# Side-chain swaps in a minibinder for molybdenum cofactor carrier protein

The target is a bacterial molybdenum cofactor carrier protein.

Target sequence: MKVQRLPIVGVMGSGKDDHLELSLELGWLLGTLGVHLLTGGGRGTMAAVSEAFARTHDRRGMVLGILPSDHSRTKPKADYPNDWVEIPIVTHLPHSGERGTESTSRNHINILTSDAIVALPGGPGTSTEVQLAIRYGKPIIAYLGTTGGIPDLPQDVAVATTIDQVEAFLRSVLLD

Starting binder: KDGYEILIRNPSGDDSEPDPEKDFAKVRLRLSDPDGNTIKEKPLGVKKMHDSMVEILDAYIAA

A model of the two together, with the target as the first chain:
Amino acid sequence: MKVQRLPIVGVMGSGKDDHLELSLELGWLLGTLGVHLLTGGGRGTMAAVSEAFARTHDRRGMVLGILPSDHSRTKPKADYPNDWVEIPIVTHLPHSGERGTESTSRNHINILTSDAIVALPGGPGTSTEVQLAIRYGKPIIAYLGTTGGIPDLPQDVAVATTIDQVEAFLRSVLLD
Amino acid sequence: KDGYEILIRNPSGDDSEPDPEKDFAKVRLRLSDPDGNTIKEKPLGVKKMHDSMVEILDAYIAA
């Protein structure tokens, strides 16, 4: 018998800072919602959310990572995947971050794979991923807490200060 | 998992970069067994990406 398909929630954010309070709350929420977690498989918020998700008791979904290649395009970029990625998807696409909208970026695949997207605070790389979500018409909410930001965040992107707002958004777009 | 791999590759072996807006569908999503044999392969493309990924993930988890 085929297992019921779980929604895929993409999470984007800083590759440097883990934004731990937001990342822990988000990972725990997603672990309880019966979804797969998808990131780019890197450090920072990607790793912190993935750890919290993986440690959630009785979670049903898995940690997915769509990985950038190294410059030779033959293997994953150094330090990818983080230790929490359970299903790595290996690409020949070397770019991400600030170059995330370029044709050579795996970020297109990450966004197009997602059923819904949560953006955590981050820099220009996170901003490019938000732009891609809008371009491809993917549901997206920015979970920024009270002090977080994303450069050039479009005004029409929903912003959450609390995890309850994130949960309400995700339930409205994924769960009927 | 156990040597199974999910790969995104150009099937011709051409190093040409995909154009996600036009020609992204020239790239394939492949599930390979530990010996390198292709178990399942799906097209990519803006409209097909999600469904192709779900099919490959289901096959990977079941393997």

All structures and outcomes here are computed rather than measured, so real binding may differ.

## The binder's second helix

The L57I candidate is built from the starting design and is predicted to bind neither more nor less strongly. Binder Leu57 rests against target Leu64 and Ile87. Isoleucine keeps the first and trades the second for target Ile89, which binder Met53 now also reaches. This greasy patch seems to accept either shape, and the starting design remains the current lead.

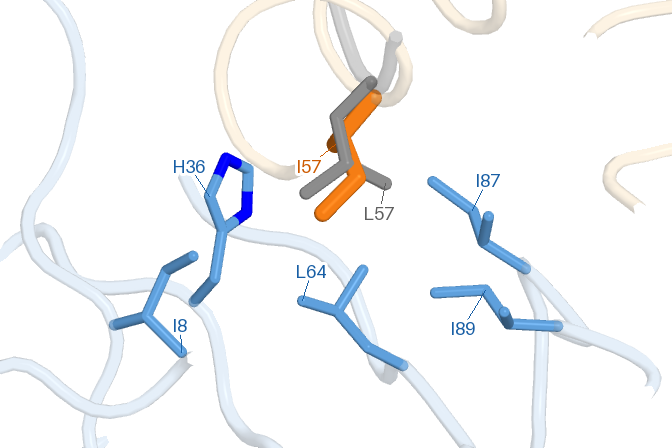
L57I, with the old side chain in gray, the new one in orange, and target residues including Leu64, Ile87 and Ile89 in blue. Here and below, any dashes link polar atoms that lie close in one sampled model; the discussion ignores those that don't recur across predictions.

I61L is worth a look, because it leaves predicted binding about where it was. Binder Ile61 sits against target Ile87, whereas leucine only grazes target His36, Met62 and Ile87. Snug packing may matter little this near the helix end.

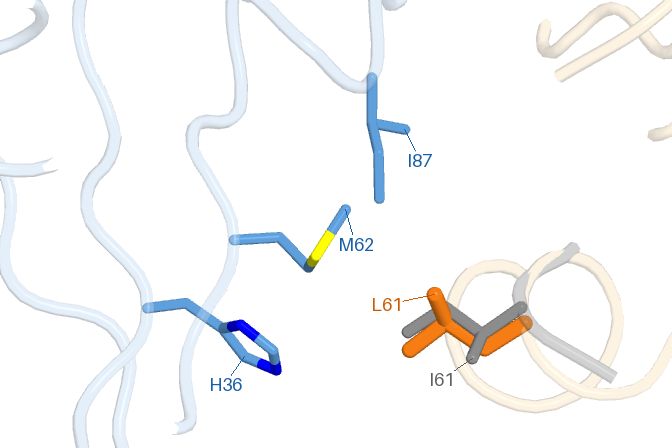
I61L beside target His36, Met62 and Ile87.

Assessed for binding, M49L+Y60M is predicted to fall far below the current lead. Binder Met49 normally covers target Ile109 and Leu112, while binder Tyr60 leans on target Ile87. The candidate cannot be placed reliably on the target, so there are no new contacts to read, and neither swap can be blamed alone.

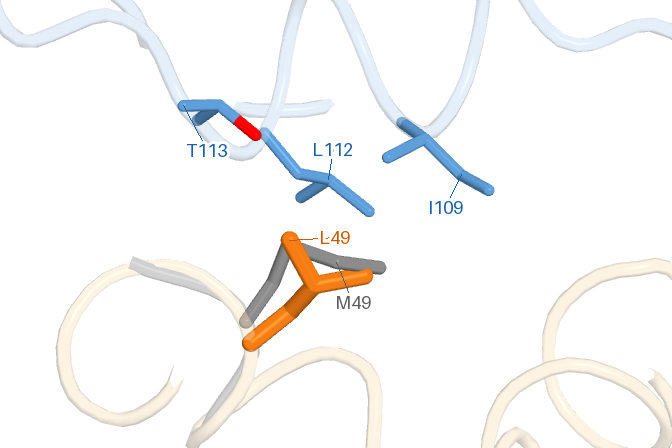
The M49L swap with target Ile109, Leu112 and Thr113.

The computed result for H50L is much weaker binding. Binder His50 hydrogen-bonds to target Arg5 and Asp115 and lies against target Thr113. With leucine, no dependable binding arrangement emerges. Its forked, nonpolar tip may fit this partly polar site poorly.

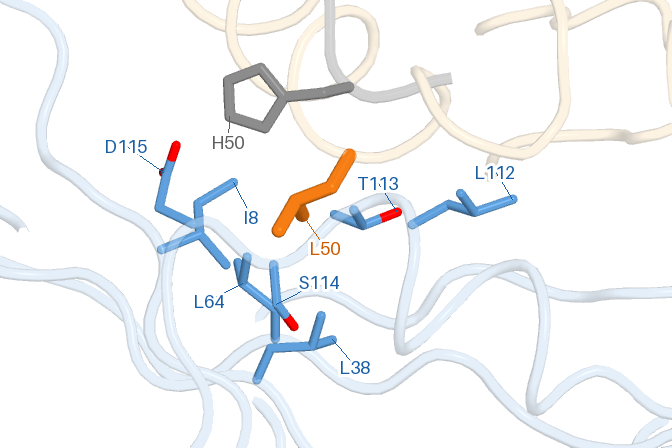
H50L laid onto the earlier design's pose, near target Leu112, Thr113 and Asp115.

With L57G+Y60F in place, predicted binding is weaker than for the current lead. Binder Gly57 merely brushes target Val3 and Ile87, and the ring at position 60 moves from target Ile87 to Pro88. The whole binder shifts, gaining some contacts and losing others. Glycine removes a hydrophobic side chain and tends to loosen helices, a plausible cause, though the swaps are not tested separately.

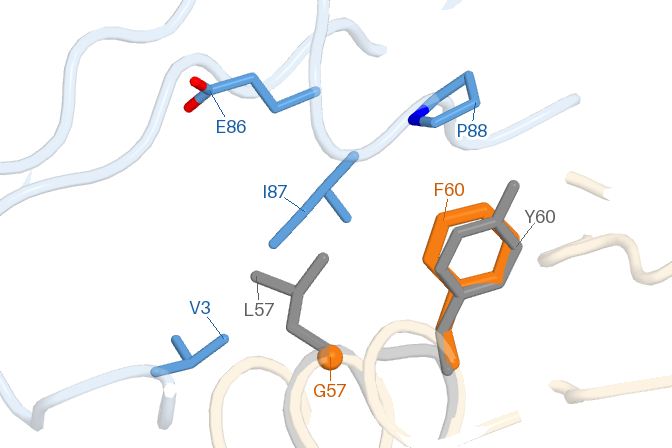
L57G+Y60F, with the old binder laid onto the new pose, near target Val3, Ile87 and Pro88.

## The binder's first strand and the stretch beyond it

The likely effect of E17D is that binding stays about the same. Like glutamate, the shorter aspartate in this binder loop forms a salt bridge with target Arg73 and touches target Thr104. The loop apparently absorbs the difference in length. The starting design is still the current lead.

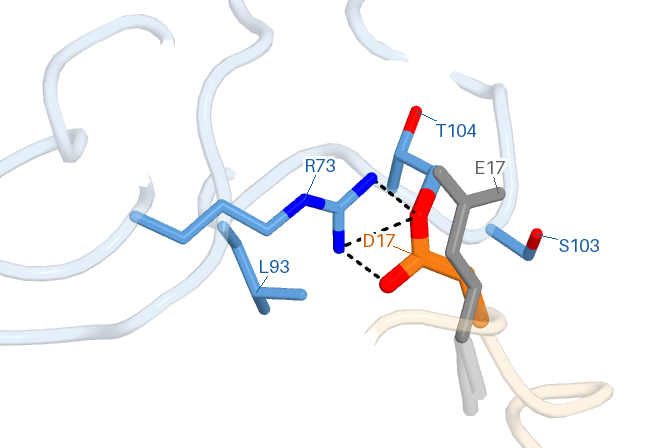
E17D beside target Arg73, Ser103 and Thr104.

Built from the current lead, the R9F candidate is the stronger binder in prediction. Arg9, on the binder's first strand, only skims the target, and phenylalanine itself makes just slight contact with target His92. Next door, however, binder Ile8 now bonds backbone to backbone with that histidine. Binder Asp15 also gains a salt bridge to target Arg73, while binder Pro18 loses its hydrogen bond to target Ser103.

The benefit may be indirect: phenylalanine suits strands and could settle this one against the target. R9F is carried forward.

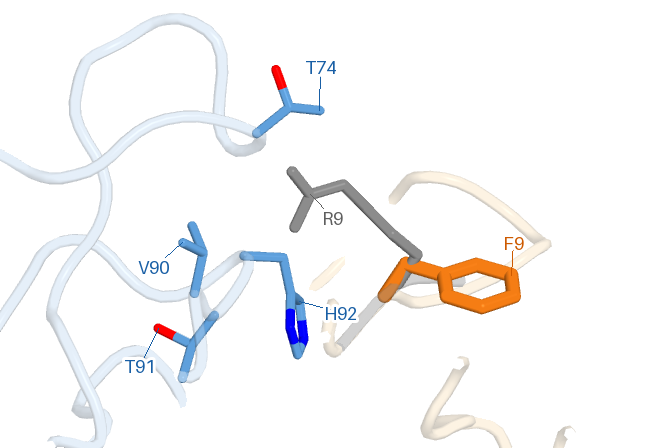
R9F with target Thr74, Val90, Thr91 and His92.

D15F+E17R merits a look, because it does not move predicted binding. Binder Phe15 gives up the salt bridge and instead lies against target Arg73 and His92, perhaps an even trade. In the current lead, position 17 bonds to target Ser103 through its backbone, which arginine does too. The pair is not kept.

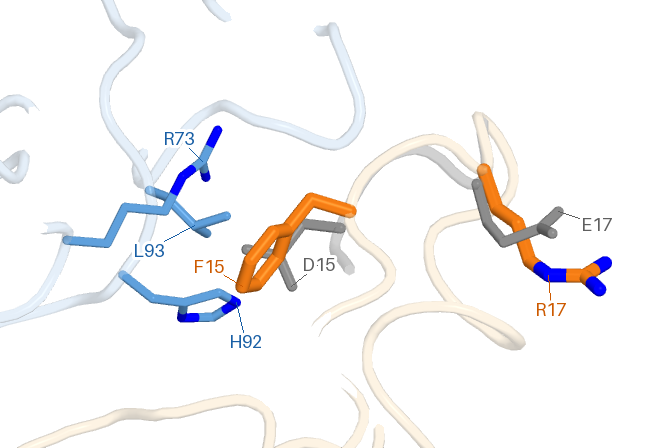
D15F+E17R near target Arg73, His92 and Leu93.

When D23I+L29K is assessed, it is predicted to bind far less strongly than the current lead. Position 23, in the binder's first helix, has no lasting target contact before or after. On the second strand, Lys29 loses leucine's faint touch on target Ile89. Elsewhere, the backbone pairing with target His92 disappears, as does binder Phe24's contact with target His108. The swapped residues' own contacts hardly explain so large a drop, and a disturbed binder fold is one possibility.

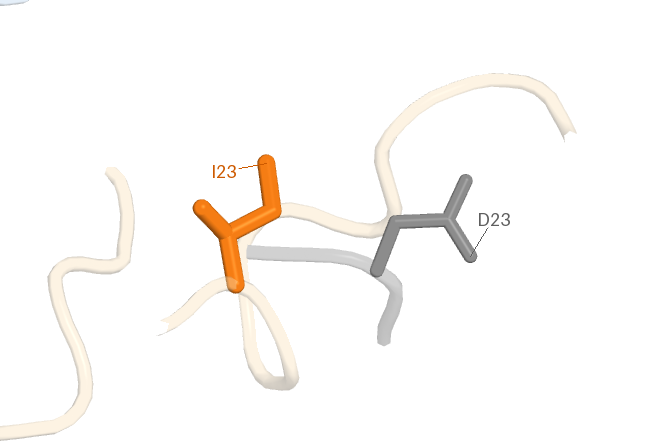
The D23I swap, with the old binder laid onto the new pose and no target residue near enough to draw.

## The patch around target Arg5 and the paired strands

For V54Y, the calculation gives essentially unaltered binding. Val54, in the binder's second helix, touches target Arg5. Tyrosine adds packing against target Leu6 and Ile8, plus hydrogen bonds to target Asp115 and the target Leu6 backbone. The cost of pulling water off these polar groups may cancel the gain, and valine stays.

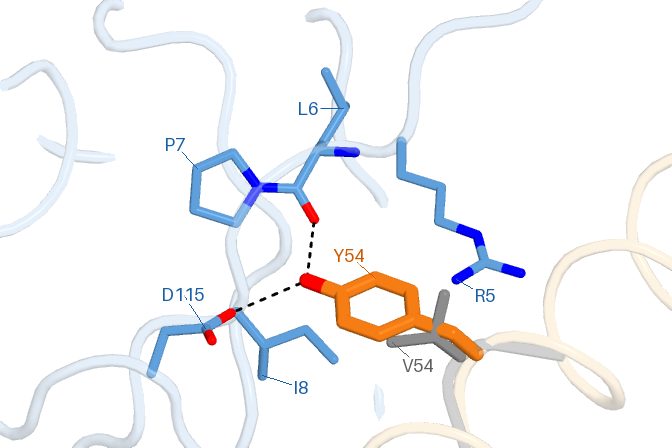
V54Y among target Arg5, Leu6, Ile8 and Asp115.

With I6K+E17D in place, modelled binding is far weaker than for the current lead. Binder Ile6 covers target Ile89 and pairs its backbone with target Val90. Lysine loses both and meets target Pro88 instead, while binder Asp17 lets go of target Ser103. Because E17D alone is neutral in the starting design, suspicion falls on the lysine, which brings a charge to a hydrophobic strand contact.

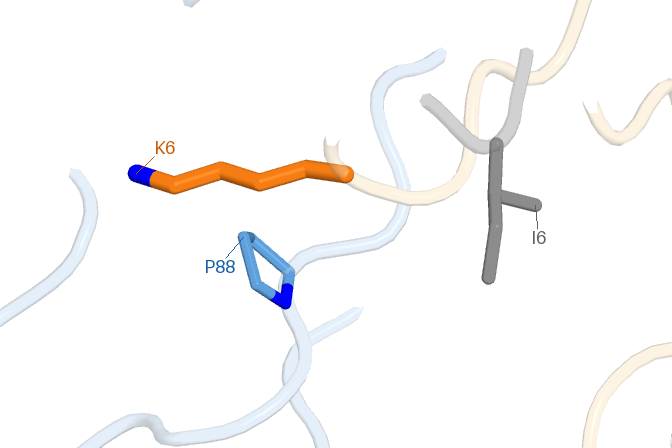
The I6K swap beside target Pro88, with the old binder laid onto the new pose.

The expected effect of V54R+L57I is that binding gets neither stronger nor weaker. Binder Arg54 forms a salt bridge with target Asp115 and a hydrogen bond to the target Leu6 backbone, while binder Ile57 again exchanges target Ile87 for Ile89. Sitting beside positively charged target Arg5 may offset the arginine's new bonds. Neither swap is kept.

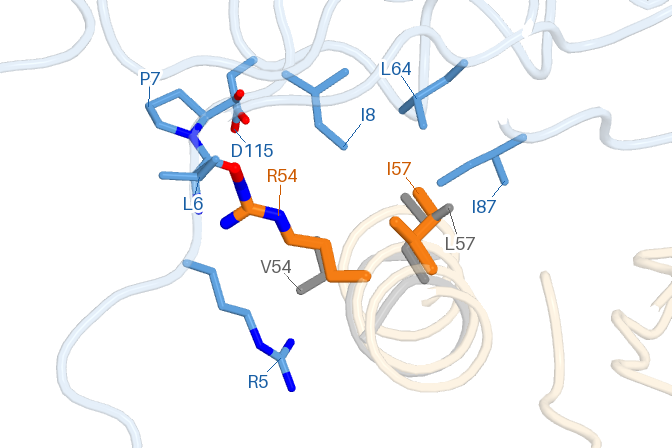
V54R+L57I with target Arg5, Leu6, Leu64, Ile87 and Asp115.

The L7I+Y60M candidate, made from the current lead, is predicted to be much the weaker binder. Binder Leu7 lies against target Thr74 and Val90, but isoleucine scarcely reaches the valine alone. Binder Met60 still meets target Ile87, though without a broad ring. Y60M has now appeared in two large predicted losses, which is suggestive, but each time with a partner that could be responsible.

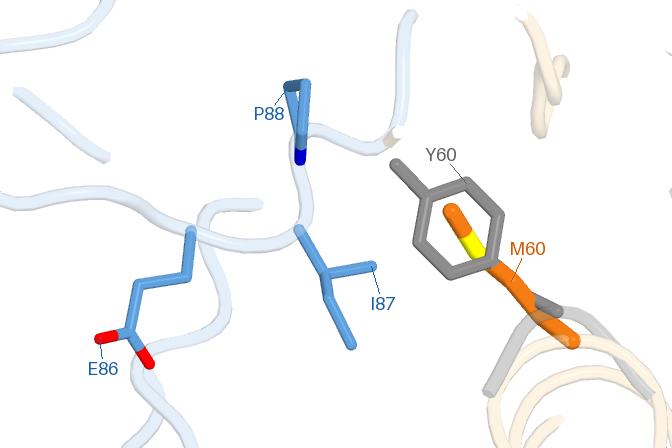
The Y60M swap beside target Glu86, Ile87 and Pro88.

I8W deserves a look, because it severely impairs predicted binding. Binder Ile8 nestles among target Ile89, Thr91 and Ile109 and pairs its backbone with target Val90 and His92. Tryptophan loses the contact with target Ile89 and the pairing with target His92, and binder Asp15 loses its salt bridge. The bulky ring probably keeps the strand from lying flush.

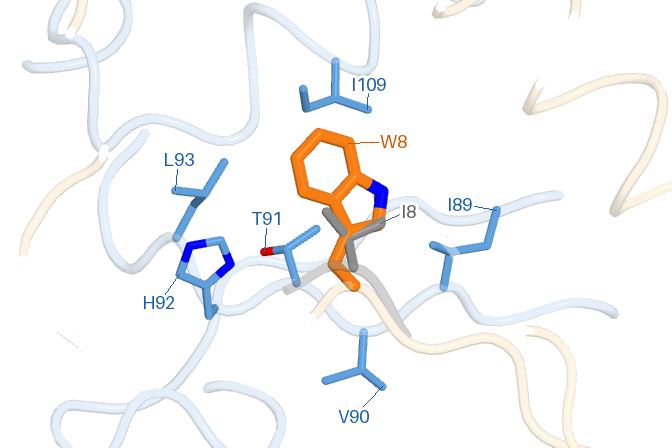
I8W among target Ile89, Val90, Thr91, His92 and Ile109.

## The target loops bordering the site

Judged on binding, the D15E candidate is predicted to match the current lead. Binder Glu15 holds no lasting target contact, so the salt bridge to target Arg73 vanishes at no evident cost. Water competes well for exposed charges, which may be why this pair counts for little. Aspartate stays.

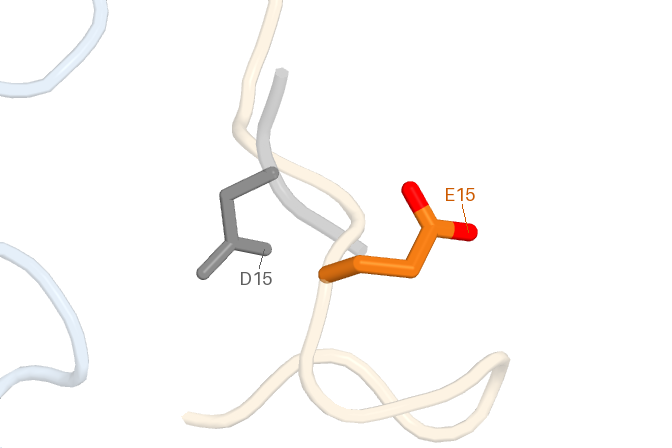
D15E, with the old binder laid onto the new pose and no target residue within drawing range.

The computed outcome for H50V+V54Q is tighter binding. Binder Val50 gives up histidine's hydrogen bond to target Asp115 and settles against target Thr113. Binder Gln54 keeps the contact with target Arg5 and bonds to the target Leu6 backbone. Along the same helix, binder Asp51 gains a salt bridge to target Arg5, and binder Asp58 reaches target Val3.

Histidine is thus dispensable in this combination, and compact valine may fit where leucine does not. The credit cannot be divided, and both swaps join the current lead.

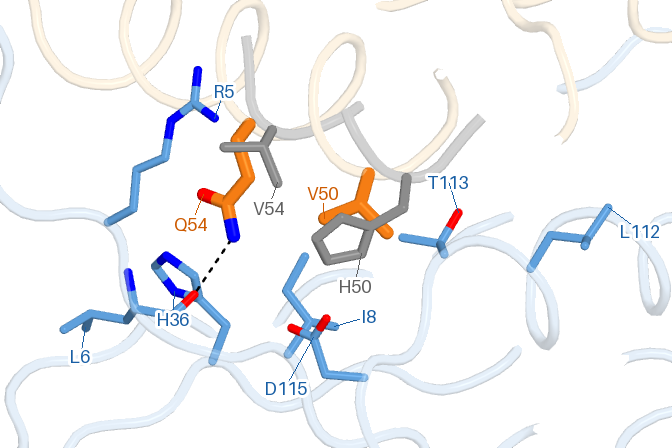
H50V+V54Q with target Arg5, Leu6, Thr113 and Asp115.

With Q54R in place, predicted binding is weaker than for the current lead. Binder Arg54 keeps the bond to the target Leu6 backbone and adds a salt bridge to target Asp115, but brings its charge close to target Arg5. The binder also loses the Asp15 salt bridge and the Asp58 contact. Repulsion plausibly leaves arginine behind neutral glutamine, consistent with its earlier failure to improve on valine. Glutamine stays.

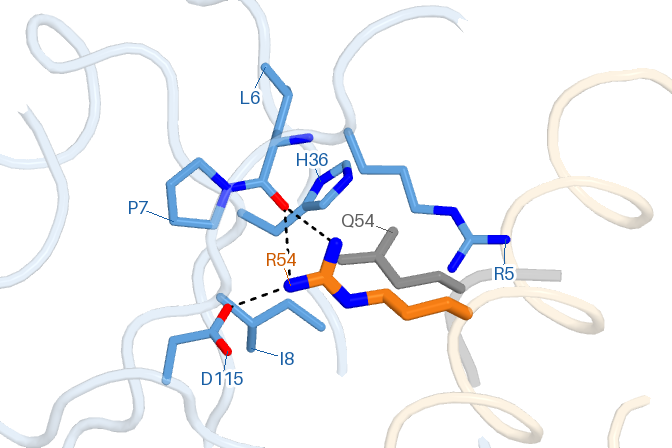
Q54R near target Arg5, Leu6, Ile8 and Asp115.

The likely effect of D23Y is that binding gets stronger. Where binder Asp23 makes no lasting contact, tyrosine hydrogen-bonds to target His92 and lies against target Leu93 and Ser103. Binder Asn10 and Phe24 gain contacts with target His92 and Leu93, respectively, although some others go, including the backbone pairing with target His92. A long ring with a polar tip seems to span a gap that neither aspartate nor isoleucine can. D23Y is kept.

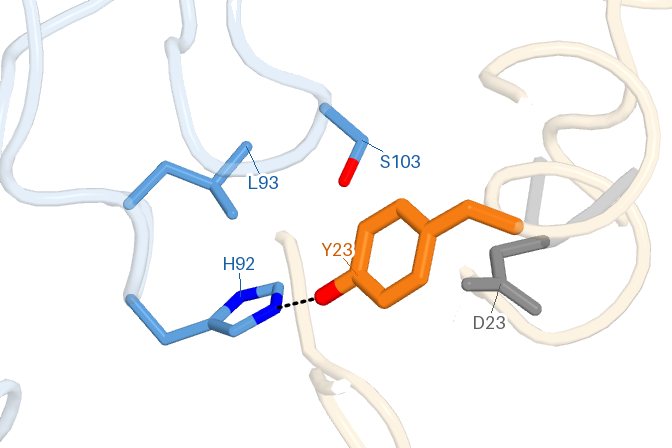
D23Y beside target His92, Leu93 and Ser103.

## The whole interface

The best design overall carries R9F+D23Y+H50V+V54Q and is predicted to bind far more strongly than the start.

Final binder: KDGYEILIFNPSGDDSEPDPEKYFAKVRLRLSDPDGNTIKEKPLGVKKMVDSMQEILDAYIAA

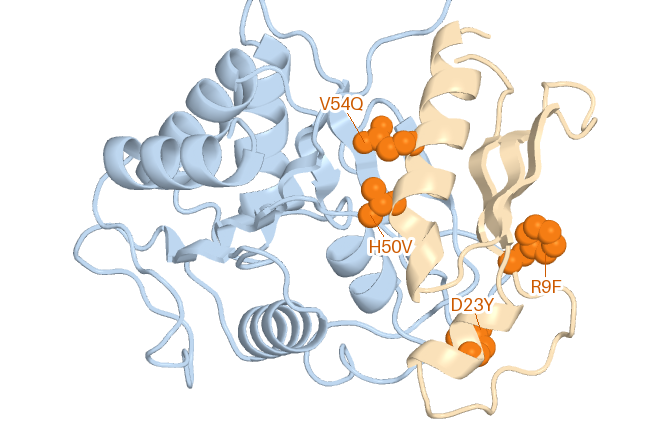
The final complex, with the target in pale blue, the binder in pale orange, and side chains that differ from the start as orange spheres.

The predictions favor a binder strand paired with the backbone of target Val90, carrying medium-sized hydrophobic side chains at positions 6 to 8 and phenylalanine at 9. In the binder's first helix, they favor tyrosine at 23, working alongside Phe24 against target Leu93.

In the second helix, the favored design keeps Met49 over target Ile109 and Leu112, aliphatic side chains at 57 and 61, and Tyr60 against target Ile87. It combines compact valine at 50 with neutral, hydrogen-bonding glutamine at 54. The binder's loop positions 15 and 17 appear tolerant.

The predictions argue against tryptophan at binder position 8, leucine at 50 and a positive charge at 54. Less certainly, since they appear only in paired swaps, lysine at 6 or 29, glycine at 57 and methionine at 60 are also disfavored.